User: The target is the small ribosomal subunit protein bS6 from Azobacteroides pseudotrichonymphae genomovar. CFP2: MNNYEAVFILTPVLSDEQVKETVNKFKDILIAEEAEIINEENWGLRKLSYPIQRKTTGFYFLLEFKSDSTIISKLETQFRRDEKVLRFLTFRQNKVFMEYALKRRNKLKETK

The starting design is an 83-residue minibinder: SEERDRRIVAYLEGRIASLADESKTASRAEKREIAEKIIILLGIAEDIAREDPARYRRAREEARRLYEQRDYDGAVRAGERAL

The predicted pose of the binder on its target:
Amino acid sequence: MNNYEAVFILTPVLSDEQVKETVNKFKDILIAEEAEIINEENWGLRKLSYPIQRKTTGFYFLLEFKSDSTIISKLETQFRRDEKVLRFLTFRQNKVFMEYALKRRNKLKETK
Amino acid sequence: SEERDRRIVAYLEGRIASLADESKTASRAEKREIAEKIIILLGIAEDIAREDPARYRRAREEARRLYEQRDYDGAVRAGERAL
């Protein structure tokens, strides 16, 4: 069991309800494979650094979940098959990431 | 909000650092995948960062150039320089 994260970008040509349905679909896939959803972040509609499928914006989401490593290939297959997903990335969480993020957050607090 | 965007950027930087660490013991095929992820993460950081987004753009452009030359270690190092 490891902590994993998925960042994915959805096509801007979706209603708010369609975005919610799509995110819930991927959460349901993870839950069906016995993953534990730890965190969900809606990063909002953002411009892309370069066009993807002729789109210049997209809805950004982060899911953080705990699972067996075998789920990752299954999740990525479902991302690839869904035409609403412009891009996705998956990561395994490790100590370097945790230490760096914590130090940066603490530094921001100190600079008030 | 600005605070939320700063936290997102901190997360993205941590992800880049973590991938760079992973690359040290990775196969060439894995290094290619890691470099590609770093390039994408730099682009996301460029779009979200409120402080000096150009540093992420410069790193992304250099990393992409090295990636296209199949210099995956160079691409990873270029990404780290944004941190």
């Amino acid at each position: 069991m490891n902590n994993y994260e998925a960042v994915f970008i959805l096509t801007p040509v979706l209603s708010d309800e369609q975005v919610k349905e799509t995110v819930n679909k991927f959460k349901d896939i993870l839950i069906a494979e016995e993953a534990e959803i730890i965190n969900e972040e809606n990063w909002g509609l953002r411009k892309l650094s370069y066009p993807i499928q002729r789109k210049t914006t997209g809805f950004y989401f982060l899911l953080e979940f705990k699972s067996d490593s075998t789920i990752i290939s299954k999740l990525e297959t479902q991302f690839r098959r869904d035409e609403k997903v412009l891009r996705f990335l998956t990561f395994r969480q490790n100590k370097v990431f945790m230490e760096y993020a914590l130090k940066r957050r603490n530094k921001l607090k100190e600079t008030k | 909000s600005e605070e939320r965007d700063r936290r997102i950027v901190a997360y993205l930087e941590g992800r880049i650092a973590s991938l760079a660490d992973e690359s040290k013991t990775a196969s060439r095929a894995e290094k290619r995948e890691i470099a590609e992820k770093i390039i994408i993460l730099l682009g996301i950081a460029e779009d979200i960062a409120r402080e000096d987004p150009a540093r992420y753009r410069r790193a992304r452009e250099e990393a992409r150039r090295l990636y296209e030359q199949r210099d995956y270690d160079g691409a990873v190092r270029a990404g780290e320089r944004a941190l």

What does the site look like?

Reply: Binder helix 1 lies against the target's strand residues Glu5, Trp43 and Phe91, and its helical residues Phe97, Tyr100 and Arg104. Binder helix 2 covers target Leu89, Tyr60 and the stretch from Arg46 to Ser49. All structures and binding effects described here are computed, not measured.

User: What happens in the first round, with binder Arg15 to Glu and Asp47 to Trp?

Reply: Predicted binding is greatly reduced, and the starting design stays. Binder Arg15 originally forms a salt bridge with target Glu5, while binder Asp47 hydrogen-bonds to the backbone of target Ser49. The variant cannot be placed reliably, so its contacts are unknown. Repulsion from target Glu5 and the bulk of tryptophan are both possible causes.

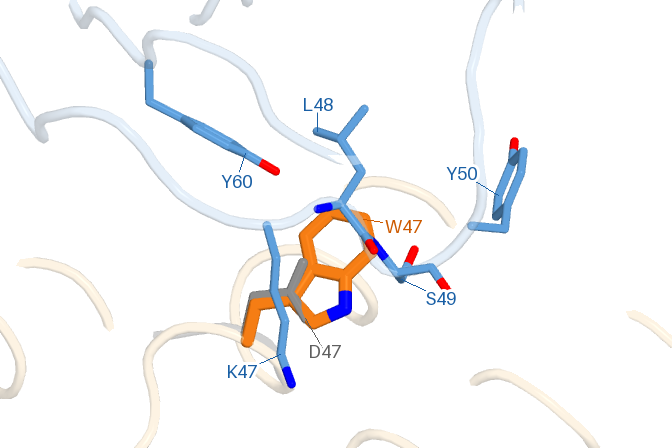
Binder Asp47 to Trp is overlaid on the earlier pose near target Lys47, Leu48 and Ser49, with the old side chain gray, the new one orange and target residues blue. Throughout, dashed lines are the polar contacts of just the one model drawn; only those that persist from model to model count as bonds in the text.

User: What about Arg4 to Gln with Asp47 to Asn?

Reply: Predicted binding is essentially unchanged, and neither change is kept. In helix 1, glutamine preserves the hydrogen bond to the backbone of target Asn42 while removing a positive charge near target Arg46. In helix 2, asparagine bonds to the backbone of target Lys47 instead of Ser49, apparently an even trade.

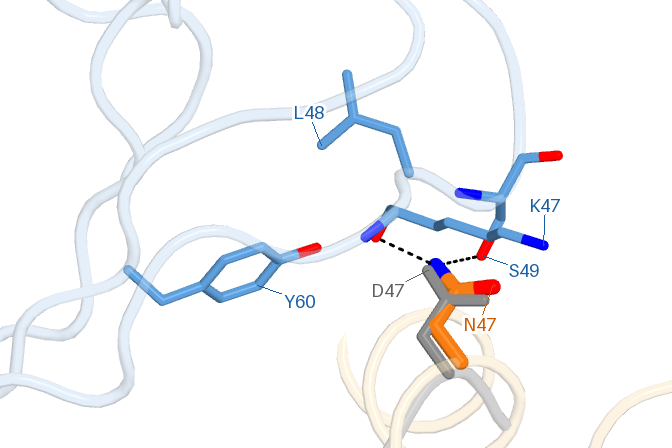
Binder Asp47 to Asn is shown beside target Lys47, Leu48 and Ser49.

User: And Asp47 to Glu alone?

Reply: The modelled interaction stays about as strong, so aspartate remains. The longer side chain still rests against target Lys47, Leu48 and Ser49 but gives up the backbone hydrogen bond. That suggests the bond, as aspartate makes it, adds little.

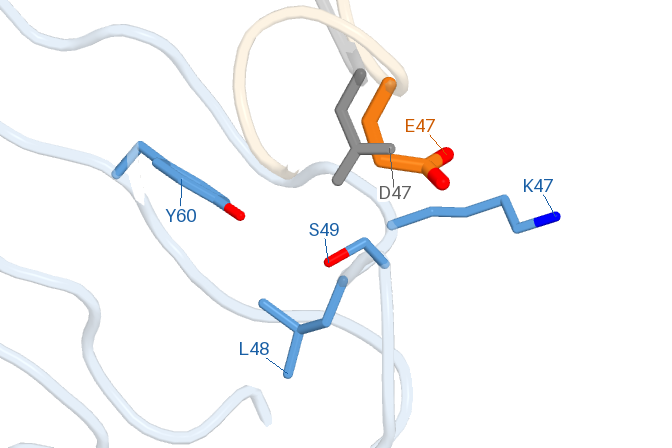
Binder Asp47 to Glu appears with target Lys47, Leu48, Ser49 and Tyr60.

User: How do Tyr11 to Trp and Lys37 to Asn fare?

Reply: This variant is predicted to bind more weakly and is dropped. Tryptophan in helix 1 keeps tyrosine's hydrogen bond to target Glu5 and adds contact with Phe91, but binder Leu12 leaves target Trp43. In helix 2, asparagine loses lysine's bond to the backbone of target Thr90 and hardly reaches Leu89. Either change could be responsible.

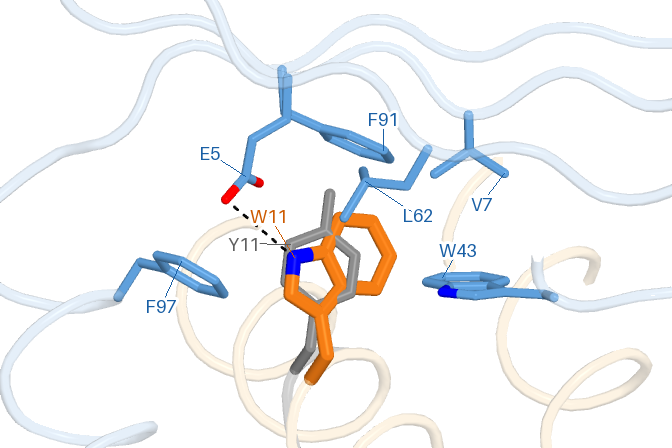
Binder Tyr11 to Trp is shown among target Glu5, Trp43, Phe91 and Phe97.

User: What comes of Lys37 to Leu with Arg55 to Gln?

Reply: The modelled interaction gets much weaker, so the starting design stands. Glutamine in helix 3 removes a positive charge near target Arg104 but finds no lasting contact. Leucine's side chain cannot hydrogen-bond to target Thr90 and only grazes Leu89. Lysine may suit this spot because it has both a long nonpolar stem and a polar tip, though its effect is not isolated.

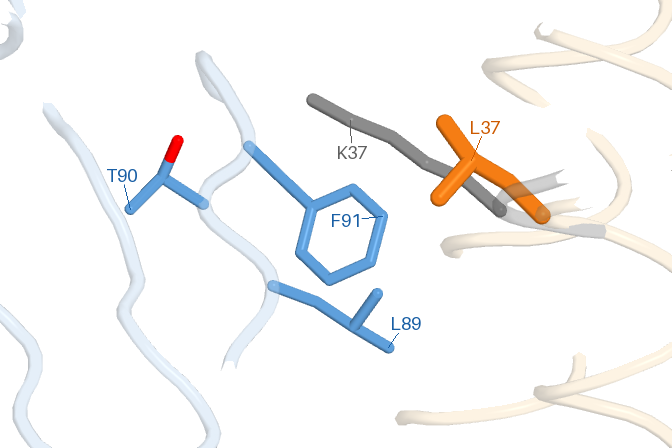
Binder Lys37 to Leu is drawn against target Leu89, Thr90 and Phe91.

User: What about Ile40 to Met and Asp47 to Ser, both in helix 2?

Reply: Predicted binding is improved, making this the best design so far. Methionine touches target Arg87 and Leu89, as isoleucine does. Serine hydrogen-bonds to the backbone of target Lys47 as well as Ser49, where aspartate bonds only to the latter. A small hydroxyl group may fit this backbone better, but the round does not separate the changes. Both carry forward.

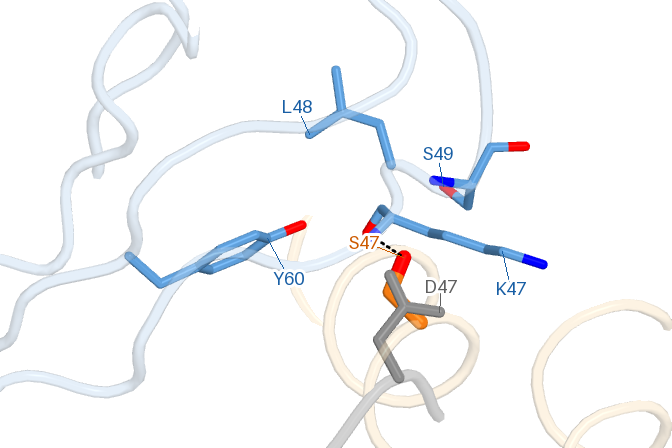
Binder Asp47 to Ser is shown alongside target Lys47, Leu48, Ser49 and Tyr60.

User: From there, what does Met40 to Leu do?

Reply: The design is predicted to bind more weakly, so methionine stays. Leucine keeps the contact with target Leu89 but loses Arg87. Both side chains are hydrophobic and similar in size, so shape is the likelier cause.

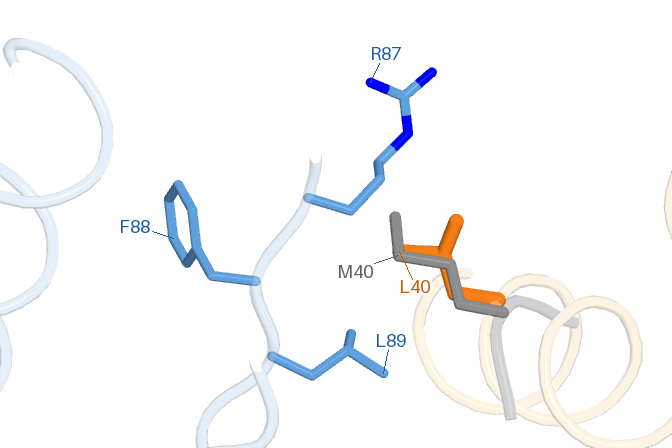
Binder Met40 to Leu appears beside target Arg87, Phe88 and Leu89.

User: And Lys37 to His with Met40 to Tyr?

Reply: Predicted binding is reduced, and both are discarded. Histidine retains contact with target Leu89 and Phe91 but lacks the bond to Thr90. Tyrosine leaves target Leu89 and reaches Ile9, Ser49 and Tyr50. Binder Ser47 and Ser18 also lose hydrogen bonds to target Ser49 and Asn94, respectively, so the new ring's contacts may come at the expense of others.

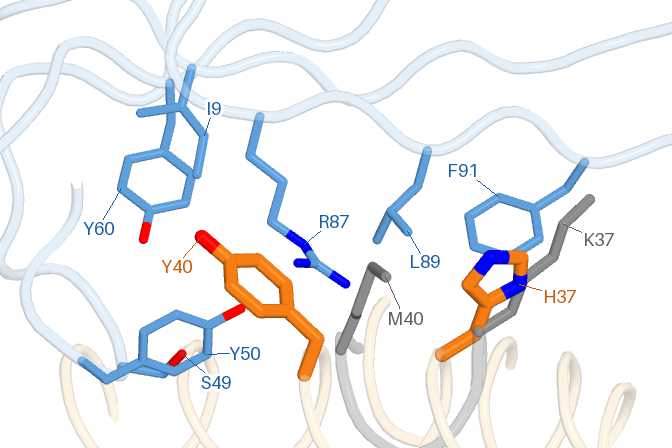
Binder Met40 to Tyr and Lys37 to His are shown with target Ser49, Tyr50, Arg87, Leu89 and Phe91.

User: What does Arg4 to Gln do by itself?

Reply: The modelled interaction gets weaker, and arginine is retained. Either residue hydrogen-bonds to the backbone of target Asn42, so the contacts do not explain the difference.

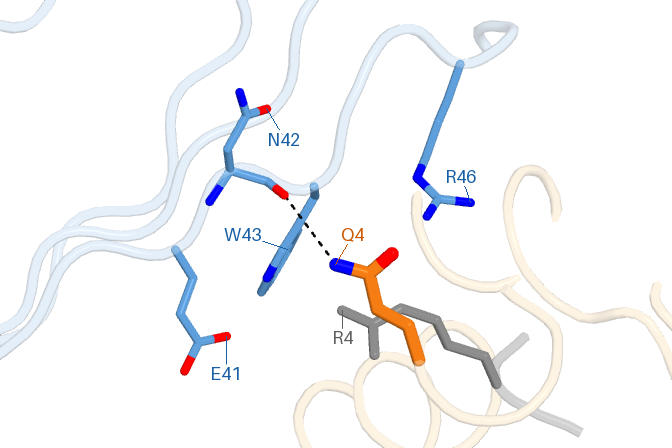
Binder Arg4 to Gln is drawn near target Asn42, Trp43 and Arg46.

User: How does a round with Ile8 to Arg and Ile48 to Gln turn out?

Reply: The variant is predicted to bind far more weakly and is set aside. Arginine in helix 1 still lies against target Trp43 but brings a positive charge close to Arg46. Binder position 48, in helix 2, switches from target Arg46 to Trp43, and binder Arg4 and Ser47 lose their bonds to the target backbone. This patch seems to prefer nonpolar partners.

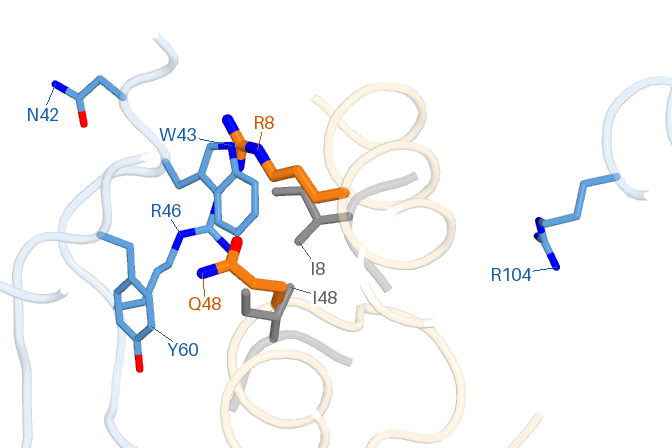
Binder Ile8 to Arg and Ile48 to Gln appear around target Trp43, Arg46 and Tyr60.

User: What about Arg7 to Met with Ile44 to Lys?

Reply: Predicted binding is sharply reduced, and neither is adopted. In the best design so far, Arg7 in helix 1 bonds to the backbone of target Lys107, and Ile44 in helix 2 rests on target Tyr60. No dependable pose emerges for the variant. Losing that bond or burying lysine's charge could each be costly.

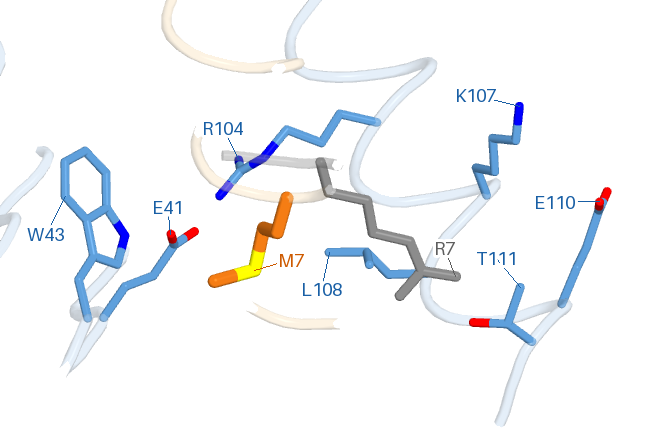
Binder Arg7 to Met is shown near target Arg104, Lys107 and Leu108.

User: And Leu41 to Ala with Gly43 to Ser, in helix 2?

Reply: The modelled interaction gets weaker, so both are dropped. Serine adds a hydrogen bond to target Ser49, which glycine only brushes. Alanine, however, gives up most of leucine's packing against target Leu89 and Phe91, and binder Leu12 loses target Trp43. The lost hydrophobic contact plausibly outweighs the new bond.

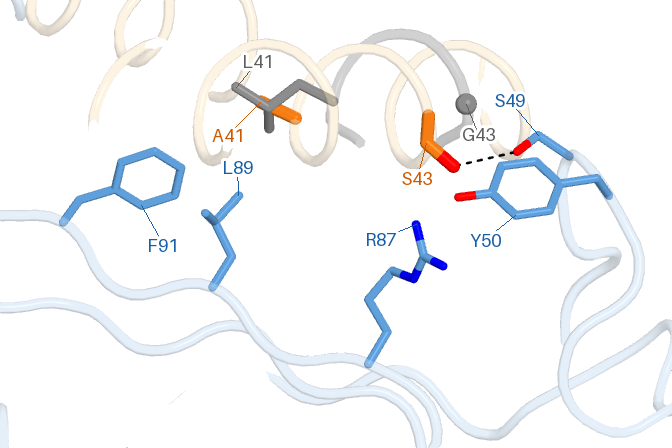
Binder Leu41 to Ala and Gly43 to Ser are drawn with target Ser49, Leu89 and Phe91.

User: What follows from Arg15 to Val and Leu41 to Met?

Reply: Predicted binding is reduced, and the pair is not kept. Valine touches target Phe91 and Phe97, as arginine does. Methionine holds on to target Leu89 but not Phe91, which binder Leu19 also loses. Although binder Tyr11 gains contact with that ring, poorer packing around it may be the cause.

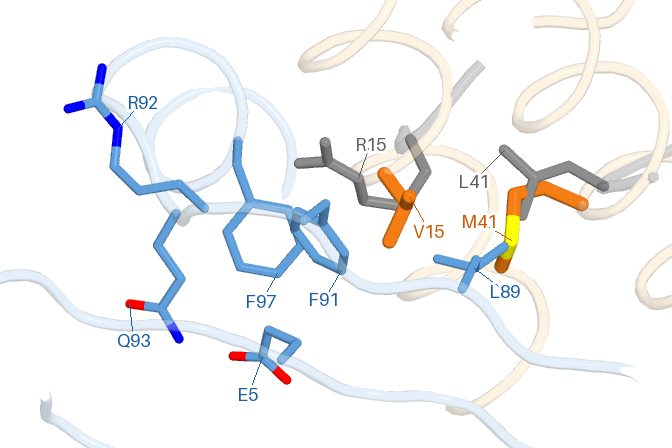
Binder Arg15 to Val and Leu41 to Met appear beside target Glu5, Leu89, Phe91 and Phe97.

User: What does Ile48 to Phe do?

Reply: The variant is predicted to bind more tightly and becomes the best design so far. Where isoleucine contacts only target Arg46, phenylalanine also reaches Trp43 and Tyr60. The larger ring probably fills the space between these aromatic side chains. The gain belongs to this single change, and it comes even though binder Met40 loses target Arg87 and binder Arg50 now lies near the like-charged target Arg46.

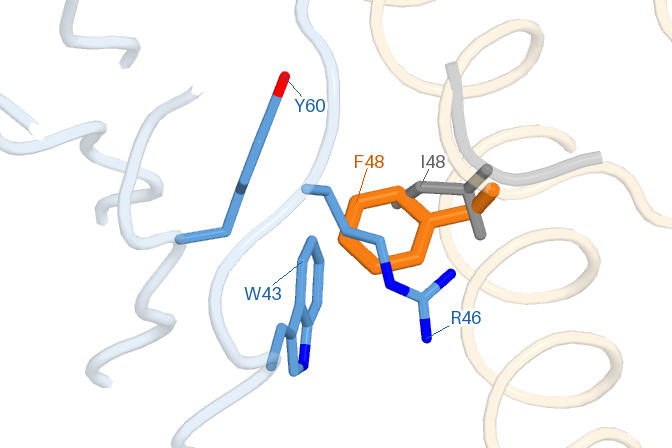
Binder Ile48 to Phe is shown among target Trp43, Arg46 and Tyr60.

User: How about Gly14 to Ala with Met40 to Ile?

Reply: The modelled interaction gets stronger, and both changes carry forward. Glycine in helix 1 scarcely meets target Phe97 and Tyr100, whereas alanine nestles against them and Ala101. Binder position 40 regains its original isoleucine and still touches target Leu89. Binder Ala10 and Glu13 gain packing on target Leu108 and Arg104, respectively, while binder Ser18 loses its bond to target Asn94. Alanine may fill a small gap and steady the helix, but its share is not isolated.

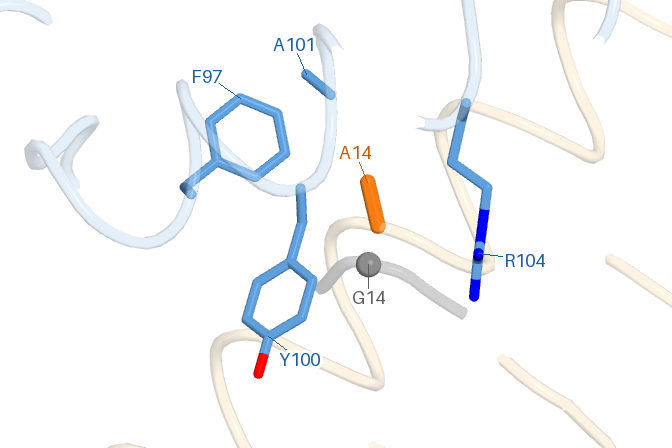
Binder Gly14 to Ala is drawn against target Phe97, Tyr100 and Ala101.

User: What happens with Arg4 to Gln and Ala17 to Leu?

Reply: Predicted binding is about the same, so neither helix 1 change is taken up. Glutamine maintains the backbone bond to target Asn42, and leucine lies against target Tyr100 just as alanine does. Binder Tyr11 picks up target Leu62, but the larger leucine finds no new partner.

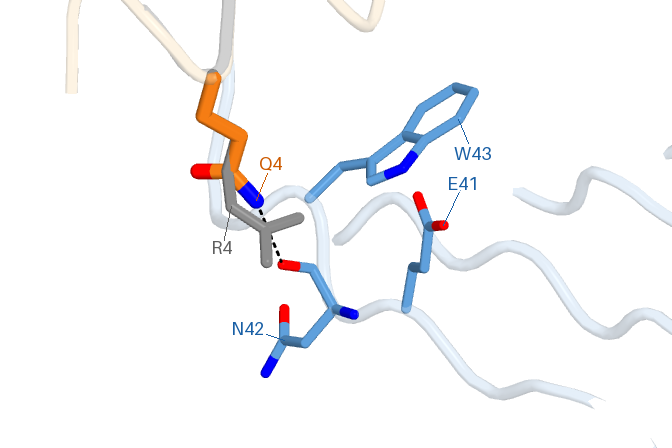
Binder Arg4 to Gln appears near target Glu41, Asn42 and Trp43.

User: And Arg15 to Lys with Ser18 to Thr?

Reply: The modelled interaction holds roughly steady, and the best design so far stays. Lysine preserves the salt bridge to target Glu5 and the contacts with Phe91 and Phe97, though not the backbone bond to Arg92. Threonine, also in helix 1, meets target Phe97 more lightly than serine, and binder Glu13 loses its salt bridge to target Arg104. Lysine seems able to cover much of arginine's role.

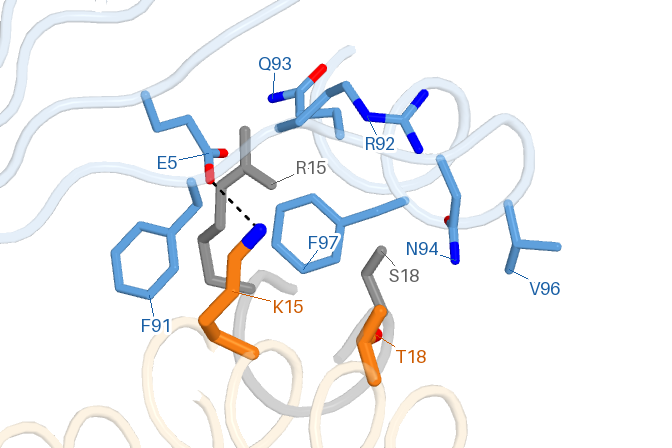
Binder Arg15 to Lys and Ser18 to Thr are shown with target Glu5, Phe91, Asn94 and Phe97.

User: What about Ile44 to Leu with Phe48 to Asp?

Reply: This variant is predicted to bind much more weakly and is rejected. Leucine still contacts target Tyr60. Aspartate forms a salt bridge with target Arg46 but loses phenylalanine's contacts with Trp43 and Tyr60, and binder Leu12 also comes off target Trp43. A charge pair seems a poor substitute for aromatic packing here, although leucine may contribute to the loss.

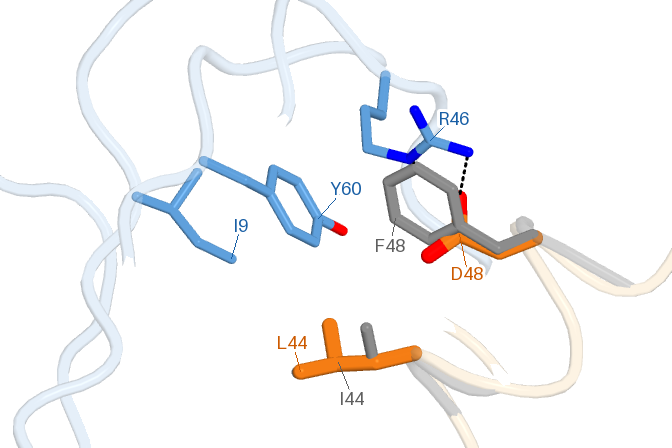
Binder Phe48 to Asp and Ile44 to Leu are shown near target Ile9, Arg46 and Tyr60, with the old binder overlaid on the new pose.

User: Which design is best overall?

Reply: It is the one from the round combining Gly14 to Ala and Met40 to Ile: SEERDRRIVAYLEARIASLADESKTASRAEKREIAEKIIILLGIAESFAREDPARYRRAREEARRLYEQRDYDGAVRAGERAL

It is predicted to bind far more tightly than the starting design, with a confidently modelled interface. Its net changes are Gly14 to Ala, Asp47 to Ser and Ile48 to Phe.

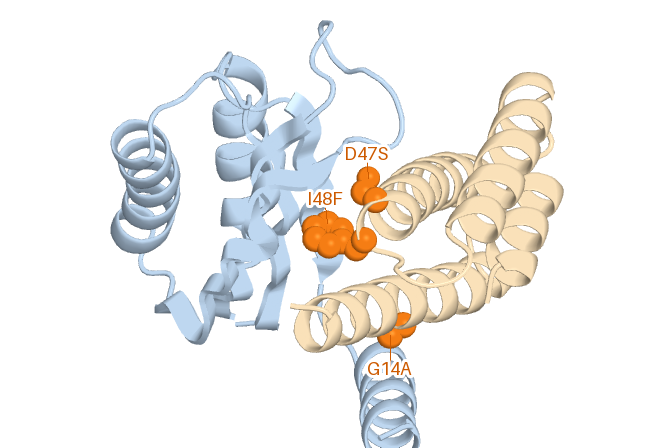
The whole final complex shows the target in pale blue and the binder in pale orange, with side chains that differ from the start as orange spheres.

User: So what does this target want from a binder?

Reply: The predictions favor hydrophobic cover across the target's strands. The clearest case is an aromatic ring at binder position 48, spanning target Trp43, Arg46 and Tyr60. Around it, binder Ile8, Tyr11 and Leu12 cover target Trp43, binder Ile44 meets target Tyr60, and binder Leu41 lies on target Leu89 and Phe91. Isoleucine or methionine suits binder position 40.

They also favor small residues at close approaches: binder Ala14 against target Phe97 and Tyr100, and binder Ser47 bonding to the backbone of target Lys47 and Ser49. Long, positive side chains suit binder position 15, beside target Glu5, and position 37, reaching the backbone of target Thr90. Arginine is the safer choice at binder position 4.

The predictions argue against charges at binder positions 8, 44 and 48, an acid at 15, shrinking Leu41, replacing Lys37, and leucine or tyrosine at 40. Most of these lessons come from paired changes, so they are tentative for any one position. Where a new hydrogen bond or salt bridge comes at the cost of the packing made by binder Leu41 or Phe48, predicted binding is reduced.